# Minibinder variants against a bacterial DUF4434 domain-containing protein

Target sequence: MRISGTFLDEITHDIPSNNWGRAEWAEDFRIMKSIGIDTVIMIRAGVGRTAVCPSQVLSEQADIFPVYEDLVELFLDLAEENEMAFFFGTYDSATRPSRERTLDQEVQLGKDFIDEVWQKYGHRSAFKGWYLTFELGKMEKHRVECLRQLGAHCKGLSPHLPNMISPYLHGRKLVDDPISLDQHCEDWNEILGVLAGAVDIVAFQDGQVDYDDLPDFLRANRELITKHGMQAWSNVESFDRDVPFDFPPLDWRKLWWKMQAAEQSGVEKLITFEFSHFMSPNSCWPAAKNLFNRYCDHLRKAGELD

Starting binder: IIFINFDQMSKETVLKILRLMVRKLDDIIENPGPDSPPRVDILRKNIRMAIEHIEREGYELDPEIRRYIERYR

The predicted pose of the binder on its target:
């Protein structure tokens, strides 16, 4: 099973800048298609006061900085040209829920933005789903209810399109007080029960737990997701969390091992965060080119690339 | 994907992470390699996010942390 989807991230503070324009993006999408990527997921259209597309809603309600170019139009153009499905990542206000905004305020802003997005971009042939951009690792009732209401709103506008989340694992590479497998399963059984009918696809991130623990989490996650009537994917991270805070491209043998573990868990699709920074031969990371070359060697050996 | 979520961390953990990131950044600058540019870029961004979080929370700061904030603001 090869990686057939990738996130696109041009806005989050925790990735390095590639400084790409249309020419660089067009070449990268061509390369993605050549290795069997058929799905691109924009991680978020906006965070805090930053956005990647013009928005009257965000300008009026979130005081965003001026938007010079419409990156959503660019990604939709390229997804159409390369026969890819595009998942639209929503807006994250980056406010603390119980301190800075009520749940109702967050939900209403999200709904207003989703309405604007659907009116503006929903007719595009590559627009094939929503990515609900809020990330979870454990039970947080405010955030779970926000996801439920925004997912339900997307279902009202586009009942034929799936809604996706990509949760993190509350593992020791992220926090000092890591979640146990048993507590993880308790939390996610409850969370997925609340999200049933609002979320269709769940792609857990795989980098926050140790390699020795990862197969058990992957199997448990796949079982919980399918129990709640959802489709299970795996977000096979292409960067290294064992080198904290600067997160370089992953060693090929570790990526290959995680791909195998995800396949063995019974997920329907492998996606990654994220090709353009960590696996592309055109990345600002020199090691990404070598990861790409080793991944392509693997695909050729498997008969999946000429 | 957000690699670091400071809102889920204690004051002690945030300050420890800031110290580690500053030490790592200084080492990379002193001992550069071919991947130093993207590493330096992401470390500076994460340091600034940690500083912004510290300032939003109003933490009491020791002199070492004050020097980091002044240097990397």
């Amino acid at each position: 099973m090869r990686i057939s989807g990738t996130f696109l991230d041009e806005i989050t503070h925790d990735i390095p800048s590639n400084n790409w324009g249309r020419a660089e993006w067009a070449e990268d999408f061509r390369i993605m298609k050549s290795i069997g990527i058929d799905t691109v997921i924009m991680i978020r259209a906006g965070v805090g006061r930053t956005a990647v597309c013009p928005s009257q809603v965000l300008s009026e309600q979130a005081d965003i900085f001026p938007v010079y170019e419409d990156l959503v139009e660019l990604f939709l153009d390229l997804a159409e040209e390369n026969e890819m499905a595009f998942f639209f990542g929503t807006y994250d206000s980056a406010t603390r829920p119980s301190r800075e905004r009520t749940l109702d305020q967050e939900v209403q802003l999200g709904k207003d933005f989703i309405d604007e997005v659907w009116q503006k971009y929903g007719h595009r042939s590559a627009f094939k789903g929503w990515y609900l951009t809020f990330e979870l690792g454990k039970m947080e009732k405010h955030r779970v209810e926000c996801l439920r209401q925004l997912g339900a709103h997307c279902k009202g506008l586009s009942p034929h399109l799936p809604n996706m989340i990509s949760p993190y694992l509350h593992g020791r590479k992220l926090v000092d007080d890591p979640i146990s497998l048993d507590q993880h399963c308790e939390d996610w059984n409850e969370i997925l029960g609340v999200l049933a009918g609002a979320v269709d696809i769940v792609a857990f991130q795989d980098g926050q737990v140790d390699y020795d623990d990862l197969p058990d989490f992957l199997r448990a996650n796949r079982e919980l997701i399918t129990k709640h009537g959802m489709q299970a994917w795996s977000n096979v991270e292409s960067f290294d969390r064992d080198v904290p805070f600067d997160f370089p491209p992953l060693d090929w043998r570790k990526l290959w091992w995680k791909m195998q573990a995800a396949e063995q868990s019974g997920v329907e699709k492998l996606i990654t965060f994220e090709f353009s920074h960590f696996m592309s031969p055109n990345s600002c990371w020199p090691a990404a080119k070598n990861l790409f070359n080793r991944y392509c060697d693997h695909l050729r050996k498997a008969g999946e690339l000429d | 994907i957000i690699f670091i979520n400071f809102d889920q961390m204690s004051k002690e953990t945030v300050l420890k992470i800031l110290r580690l990131m500053v030490r790592k950044l200084d080492d990379i600058i002193e001992n550069p390699g071919p991947d130093s540019p993207p590493r330096v870029d992401i470390l500076r961004k994460n340091i600034r996010m940690a500083i912004e979080h510290i300032e939003r929370e109003g933490y009491e700061l020791d002199p070492e942390i004050r020097r980091y904030i002044e240097r990397y603001r």

All structures and binding outcomes described here were computed rather than measured.

## Ile1Asn and Asp41Ser

Scoring of Ile1Asn with Asp41Ser placed the variant above the starting binder in predicted binding. In the binder's N-terminal loop, Ile1 had packed against target Ile43, Gln205 and Phe273. Asn1 kept the latter two contacts and added hydrogen bonds to target Asn235, Glu237 and, through its backbone, Glu135, suggesting that this site suits a small polar group. In helix 2, Ser41 touched target Pro16 as Asp41 had. Both changes entered the working design.

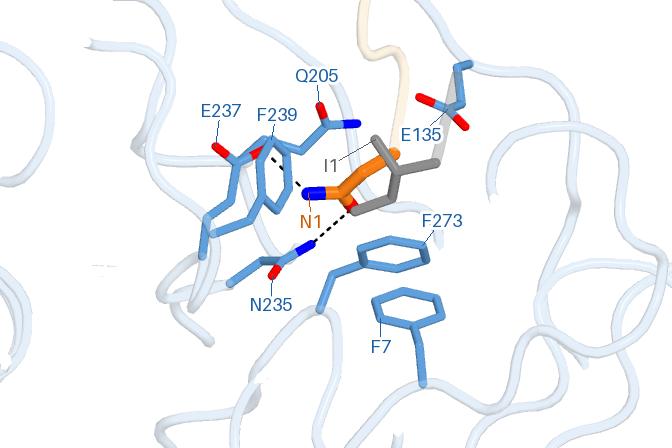
Ile1Asn near target Glu135, Asn235 and Glu237, with the old side chain gray, the new one orange and target residues blue. Throughout, dashed lines are the polar contacts of just the one model drawn; some don't hold up in repeat predictions, and the text doesn't count them.

## Phe3Val and Glu57Leu

After Phe3Val and Glu57Leu, predicted affinity was far lower, and the variant could not be placed reliably on the target. Binder Phe3 had rested against target Ile15, Phe239, Phe247, Phe273 and Phe278, while Glu57 in helix 2 had formed a salt bridge with target Arg96. Valine fills less space and leucine has no charge, so either could have been costly. Neither was kept.

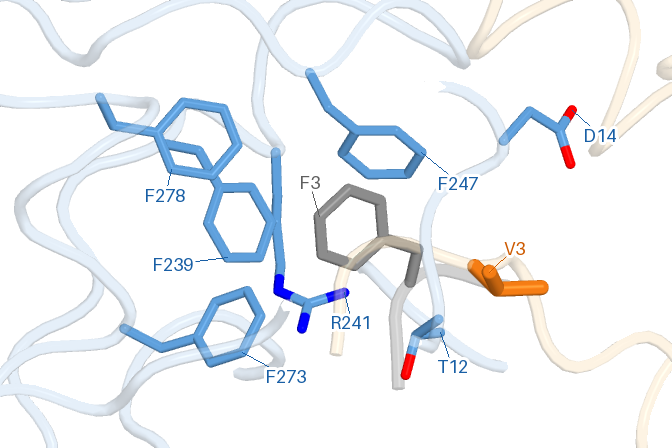
Phe3Val beside target Phe239, Phe247, Phe273 and Phe278.

## Ile4Phe, Asn5Glu and Asp7Glu

With the loop changes Ile4Phe, Asn5Glu and Asp7Glu applied, binding was expected to be greatly reduced. Binder Ile4 had packed against target Phe245 and Phe247, whereas the bulkier Phe4 found no stable contact, a plausible source of the decline. Glu5 still touched target Leu174, and Glu7 preserved the salt bridge to target Arg96. The variant was dropped.

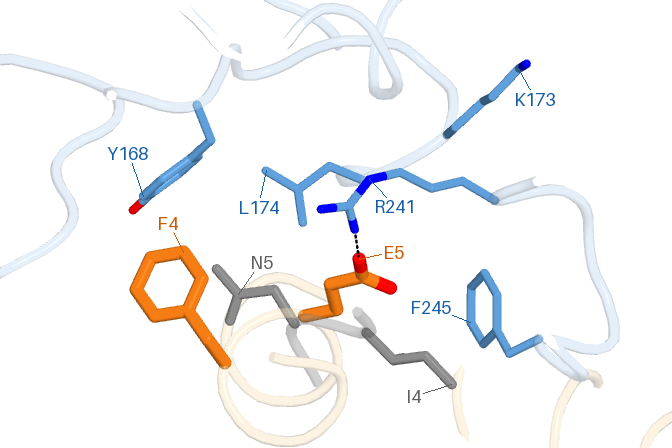
Ile4Phe and Asn5Glu near target Tyr168, Leu174 and Phe245, with the old binder superimposed on the new pose.

## Ile2Val and Ser41Pro

Put simply, Ile2Val with Ser41Pro was predicted to make the binder stick less tightly. Val2 retained the loop's packing on target Tyr168 and Leu174 and its backbone hydrogen bonds to target Glu135 and Arg241, adding one to Gln205. Binder Pro41 lost the contact with target Pro16 and, lacking a backbone NH, may have disturbed helix 2. The working design was unchanged.

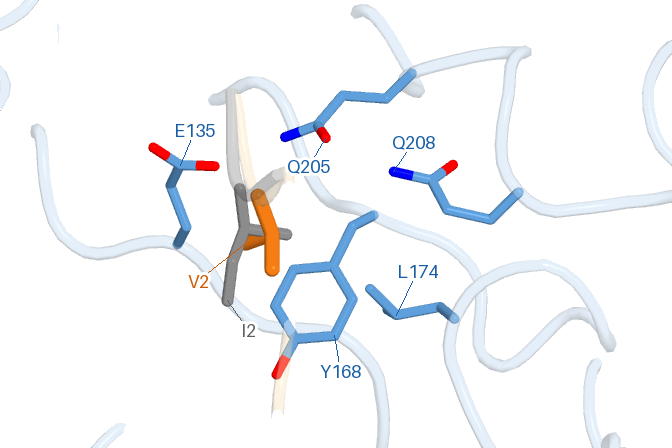
Ile2Val near target Glu135, Tyr168, Leu174 and Gln205.

## Asp35Asn and Leu43Met

The computed ranking put Asp35Asn with Leu43Met far below the working design, with no dependable binding pose. In binder helix 2, Asp35 had lain against target Trp285, and Leu43 against target Asp246. These contacts do not explain so large an effect from conservative changes. Both were discarded.

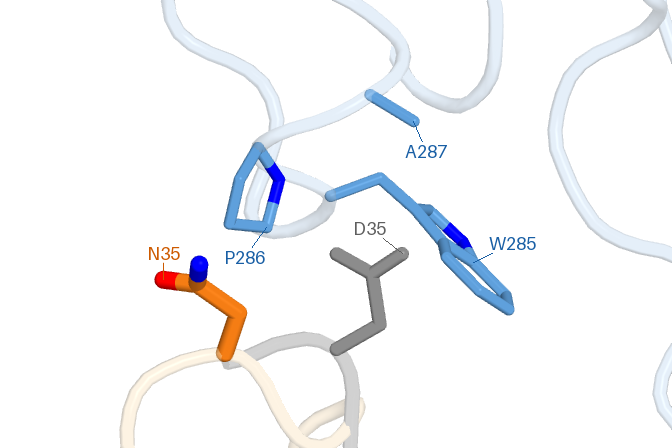
Asp35Asn near target Trp285 and Pro286, with the variant overlaid on the earlier pose.

## Gln8His and Met9Phe

Following Gln8His and Met9Phe, modelled affinity was much lower and the binder's placement was uncertain. Binder Gln8 had packed against target His170 and Val175, while Met9 had only grazed target Leu174 and Asp176. Rigid rings may fit this stretch of loop less well than flexible side chains. Neither change was retained.

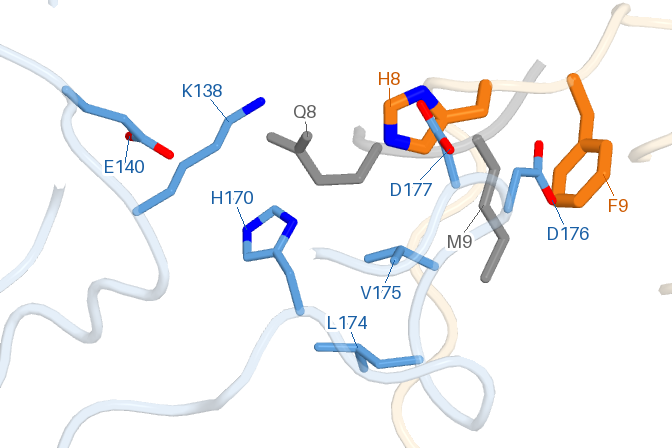
Gln8His and Met9Phe near target His170, Leu174, Val175 and Asp176, with the variant overlaid on the earlier pose.

## Asn1Lys and Met9Tyr

With Asn1Lys and Met9Tyr in place, predicted binding was sharply reduced, and no reliable complex emerged. Lysine is longer than asparagine and probably could not reproduce its hydrogen bonds to target Asn235 and Glu237. Binder Tyr9 also introduced a ring where methionine had lightly touched the target. The variant was set aside.

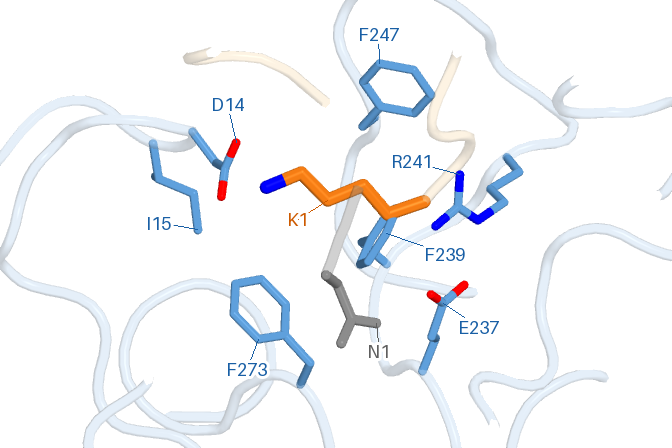
Asn1Lys near target Glu237, Phe239 and Phe273, with the variant overlaid on the earlier pose.

## Phe3Leu, Ser41Arg and Glu57Ile

Together, Phe3Leu, Ser41Arg and Glu57Ile were predicted to make the binder hold much less tightly. Binder Leu3 kept target Phe239 and Phe247 and gained Asp14, but lost Ile15, Phe273 and Phe278. Binder Arg41 still touched target Pro16 and added a hydrogen bond to the backbone of target Ser17. Uncharged Ile57 gave up the salt bridge to target Arg96, so both packing and charge pairing were possible causes. The combination was not kept.

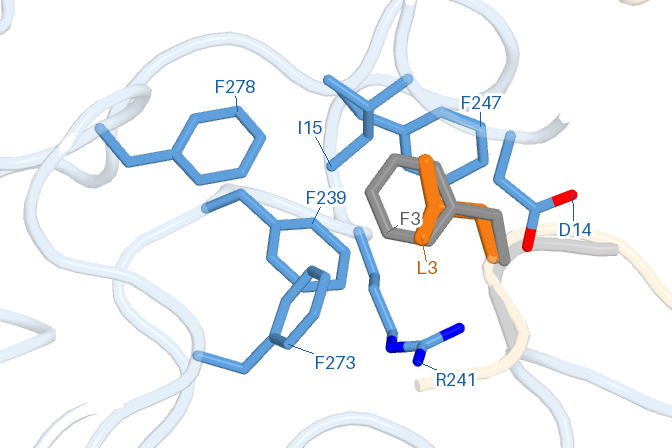
Phe3Leu among target Asp14, Phe239, Phe247 and Phe273.

## Phe3Leu, Leu20Glu and Ile28Val

Scoring placed Phe3Leu with Leu20Glu and Ile28Val above the working design in predicted binding. Binder Leu3 again made fewer contacts than phenylalanine, but held target Phe239, Phe247 and the backbone hydrogen bond to Arg241. In helix 1, Glu20 packed against target Phe245 where Leu20 had lacked a steady contact, and position 28 remained without one.

Leucine was thus tolerated at position 3, which suggests that the preceding decline arose at position 41 or 57. All three changes were carried forward.

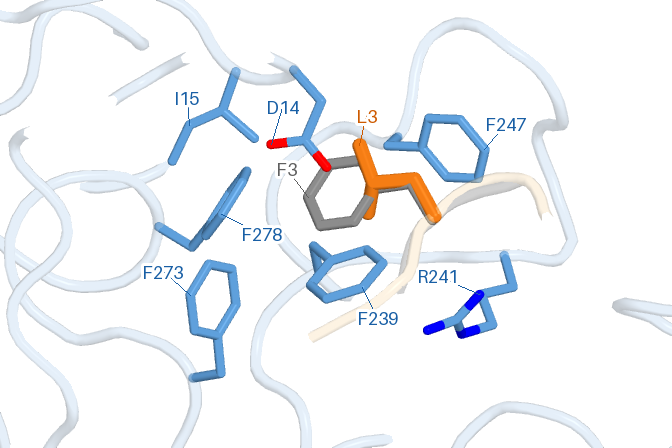
Phe3Leu beside target Phe239, Arg241 and Phe247.

## Leu3Val and Ile17Ala

After Leu3Val and Ile17Ala, computed affinity was lower. Binder Val3 retained the contacts of Leu3 and added target Asp14, while Ala17 in helix 1 still touched target Phe245. The contacts offered no clear explanation, although valine's branching next to the backbone may fit less well. The working design was unchanged.

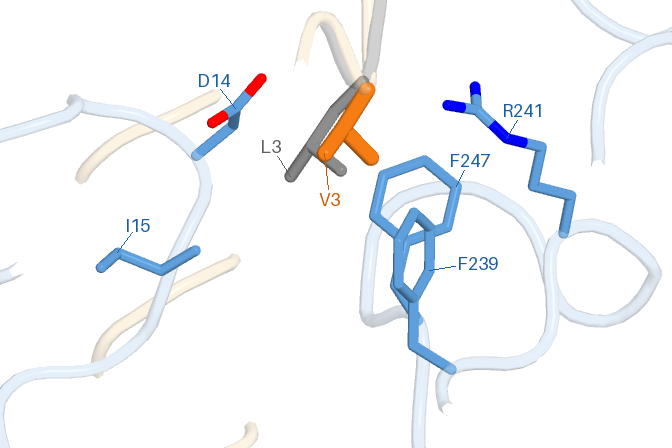
Leu3Val near target Asp14, Phe239 and Phe247.

## Asn1His and Gln8Thr

With Asn1His and Gln8Thr applied, binding was expected to be much weaker. Binder His1 hydrogen-bonded to target Glu237 and reached Phe239, but lost the bond to Asn235. The shorter Thr8 lost target His170 and only brushed Val175. Either loss may have loosened the loop, and both changes were dropped.

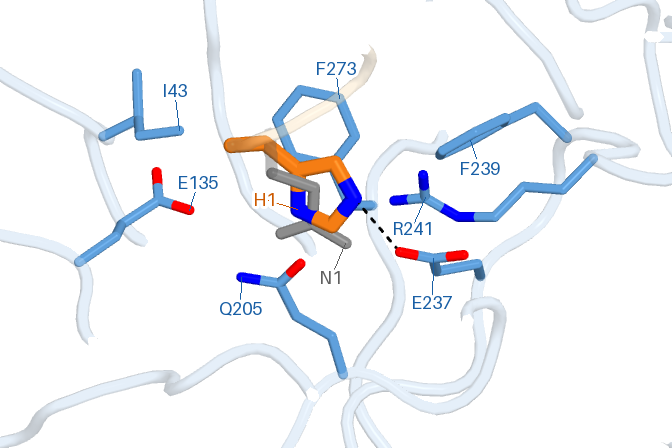
Asn1His near target Gln205, Glu237, Phe239 and Phe273.

## Ile17Asp and Glu30Arg

In short, Ile17Asp with Glu30Arg was predicted to make the binder stick more tightly. In helix 1, Asp17 touched target Phe245 as isoleucine had, and position 30 made no steady contact before or after. Binder Arg56 gained packing against target Arg96, but the contacts did not clearly explain the improvement. Both changes joined the working design.

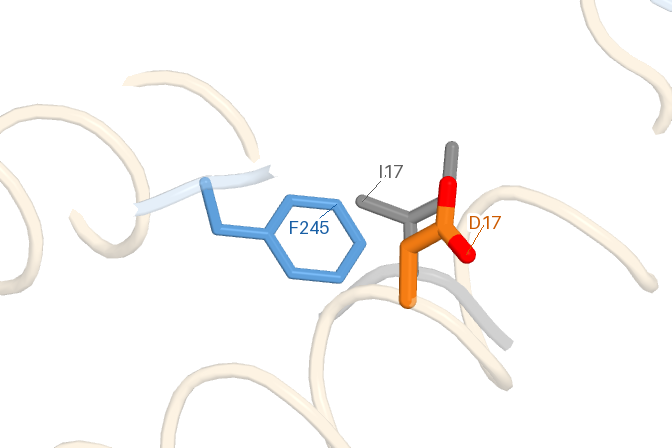
Ile17Asp beside target Phe245.

## Leu3Ile and Glu57Leu

Leu3Ile with Glu57Leu ranked far below the working design in predicted binding. Binder Ile3 kept target Asp14, Phe239 and Phe247 but lost Ile15. Leu57 could not pair with target Arg96, and neighboring binder Arg56 lost its salt bridge to target Glu100, possibly loosening that end of helix 2. Neither change was kept.

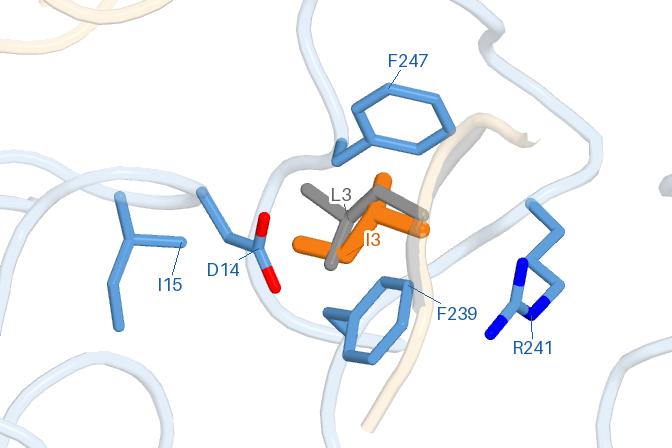
Leu3Ile near target Asp14, Ile15, Phe239 and Phe247.

## Ile2Leu and Pro38Trp

After Ile2Leu and Pro38Trp, predicted affinity fell steeply. Leu2 kept its backbone hydrogen bonds but no longer packed on target Tyr168 and Leu174. In helix 2, Trp38 retained target Trp285 and exchanged Cys284 for Pro16, His277 and Phe278. Binder Asn46 lost its hydrogen bond to the backbone of target Phe245, hinting that the large ring displaced the helix. The variant was discarded.

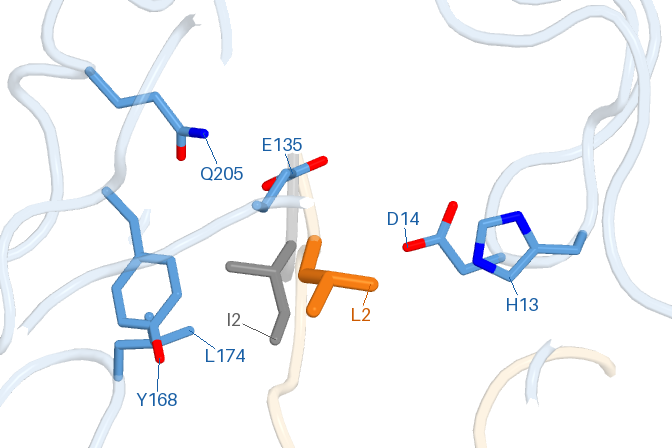
Ile2Leu near target Glu135, Tyr168 and Leu174.

## Leu3Ile and Lys45Thr

With Leu3Ile and Lys45Thr applied, modelled binding was reduced. Binder Ile3 again lost target Ile15. In helix 2, Lys45 had packed along target His13 to Pro16 and hydrogen-bonded to the backbone of target Thr12 and His13. Thr45 touched only target Asp14, probably for lack of reach. Neither change was retained.

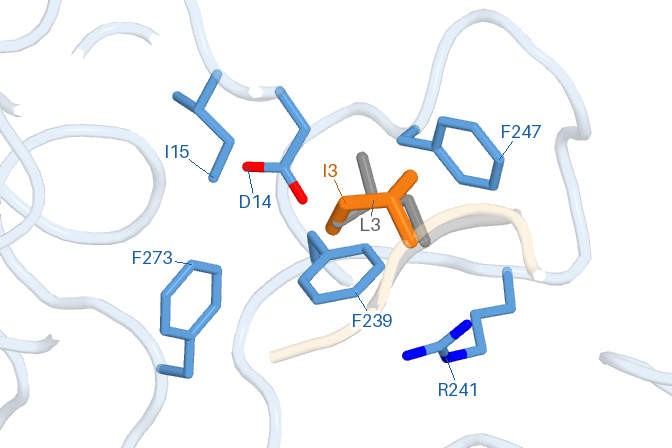
Leu3Ile beside target Asp14, Ile15, Phe239 and Phe247.

## The final design

The best design combined Ile1Asn, Phe3Leu, Ile17Asp, Leu20Glu, Ile28Val, Glu30Arg and Asp41Ser. Its predicted binding was far better than that of the starting binder, and its interface was modelled with confidence.

Final binder: NILINFDQMSKETVLKDLREMVRKLDDVIRNPGPDSPPRVSILRKNIRMAIEHIEREGYELDPEIRRYIERYR

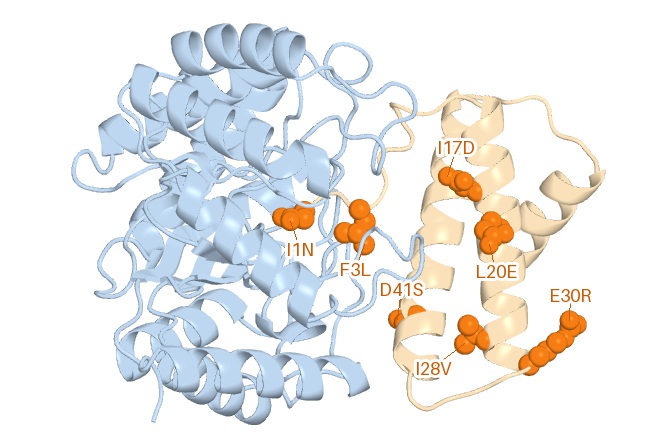
The final complex, with the target pale blue, the binder pale orange and side chains differing from the start as orange spheres.

## What the predictions favor

Changes were always made in combination, so individual preferences are inferred. In the binder's N-terminal loop, the predictions favored a small amide at position 1 for target Asn235 and Glu237, and isoleucine at 2 for target Tyr168 and Leu174. Leucine at 3 and isoleucine at 4 suited the target's phenylalanine cluster, and glutamine at 8 reached target His170 and Val175.

Binder positions 17, 20, 21 and 43 covered target Phe245, with acidic residues accepted at 17 and 20. Binder Lys24 and Arg39 paired with target Asp246, and Asp7 and Glu57 with target Arg96. Helix 2 also supplied Pro38 against target Trp285, a small serine at 41 against target Pro16, and a long lysine at 45 for the target backbone.

Lower-ranked variants suggest avoiding larger residues at binder position 1, valine or isoleucine at 3, aromatic rings at 4, 8, 9 or 38, proline or arginine at 41, a short side chain at 45, and loss of the negative charge at 57.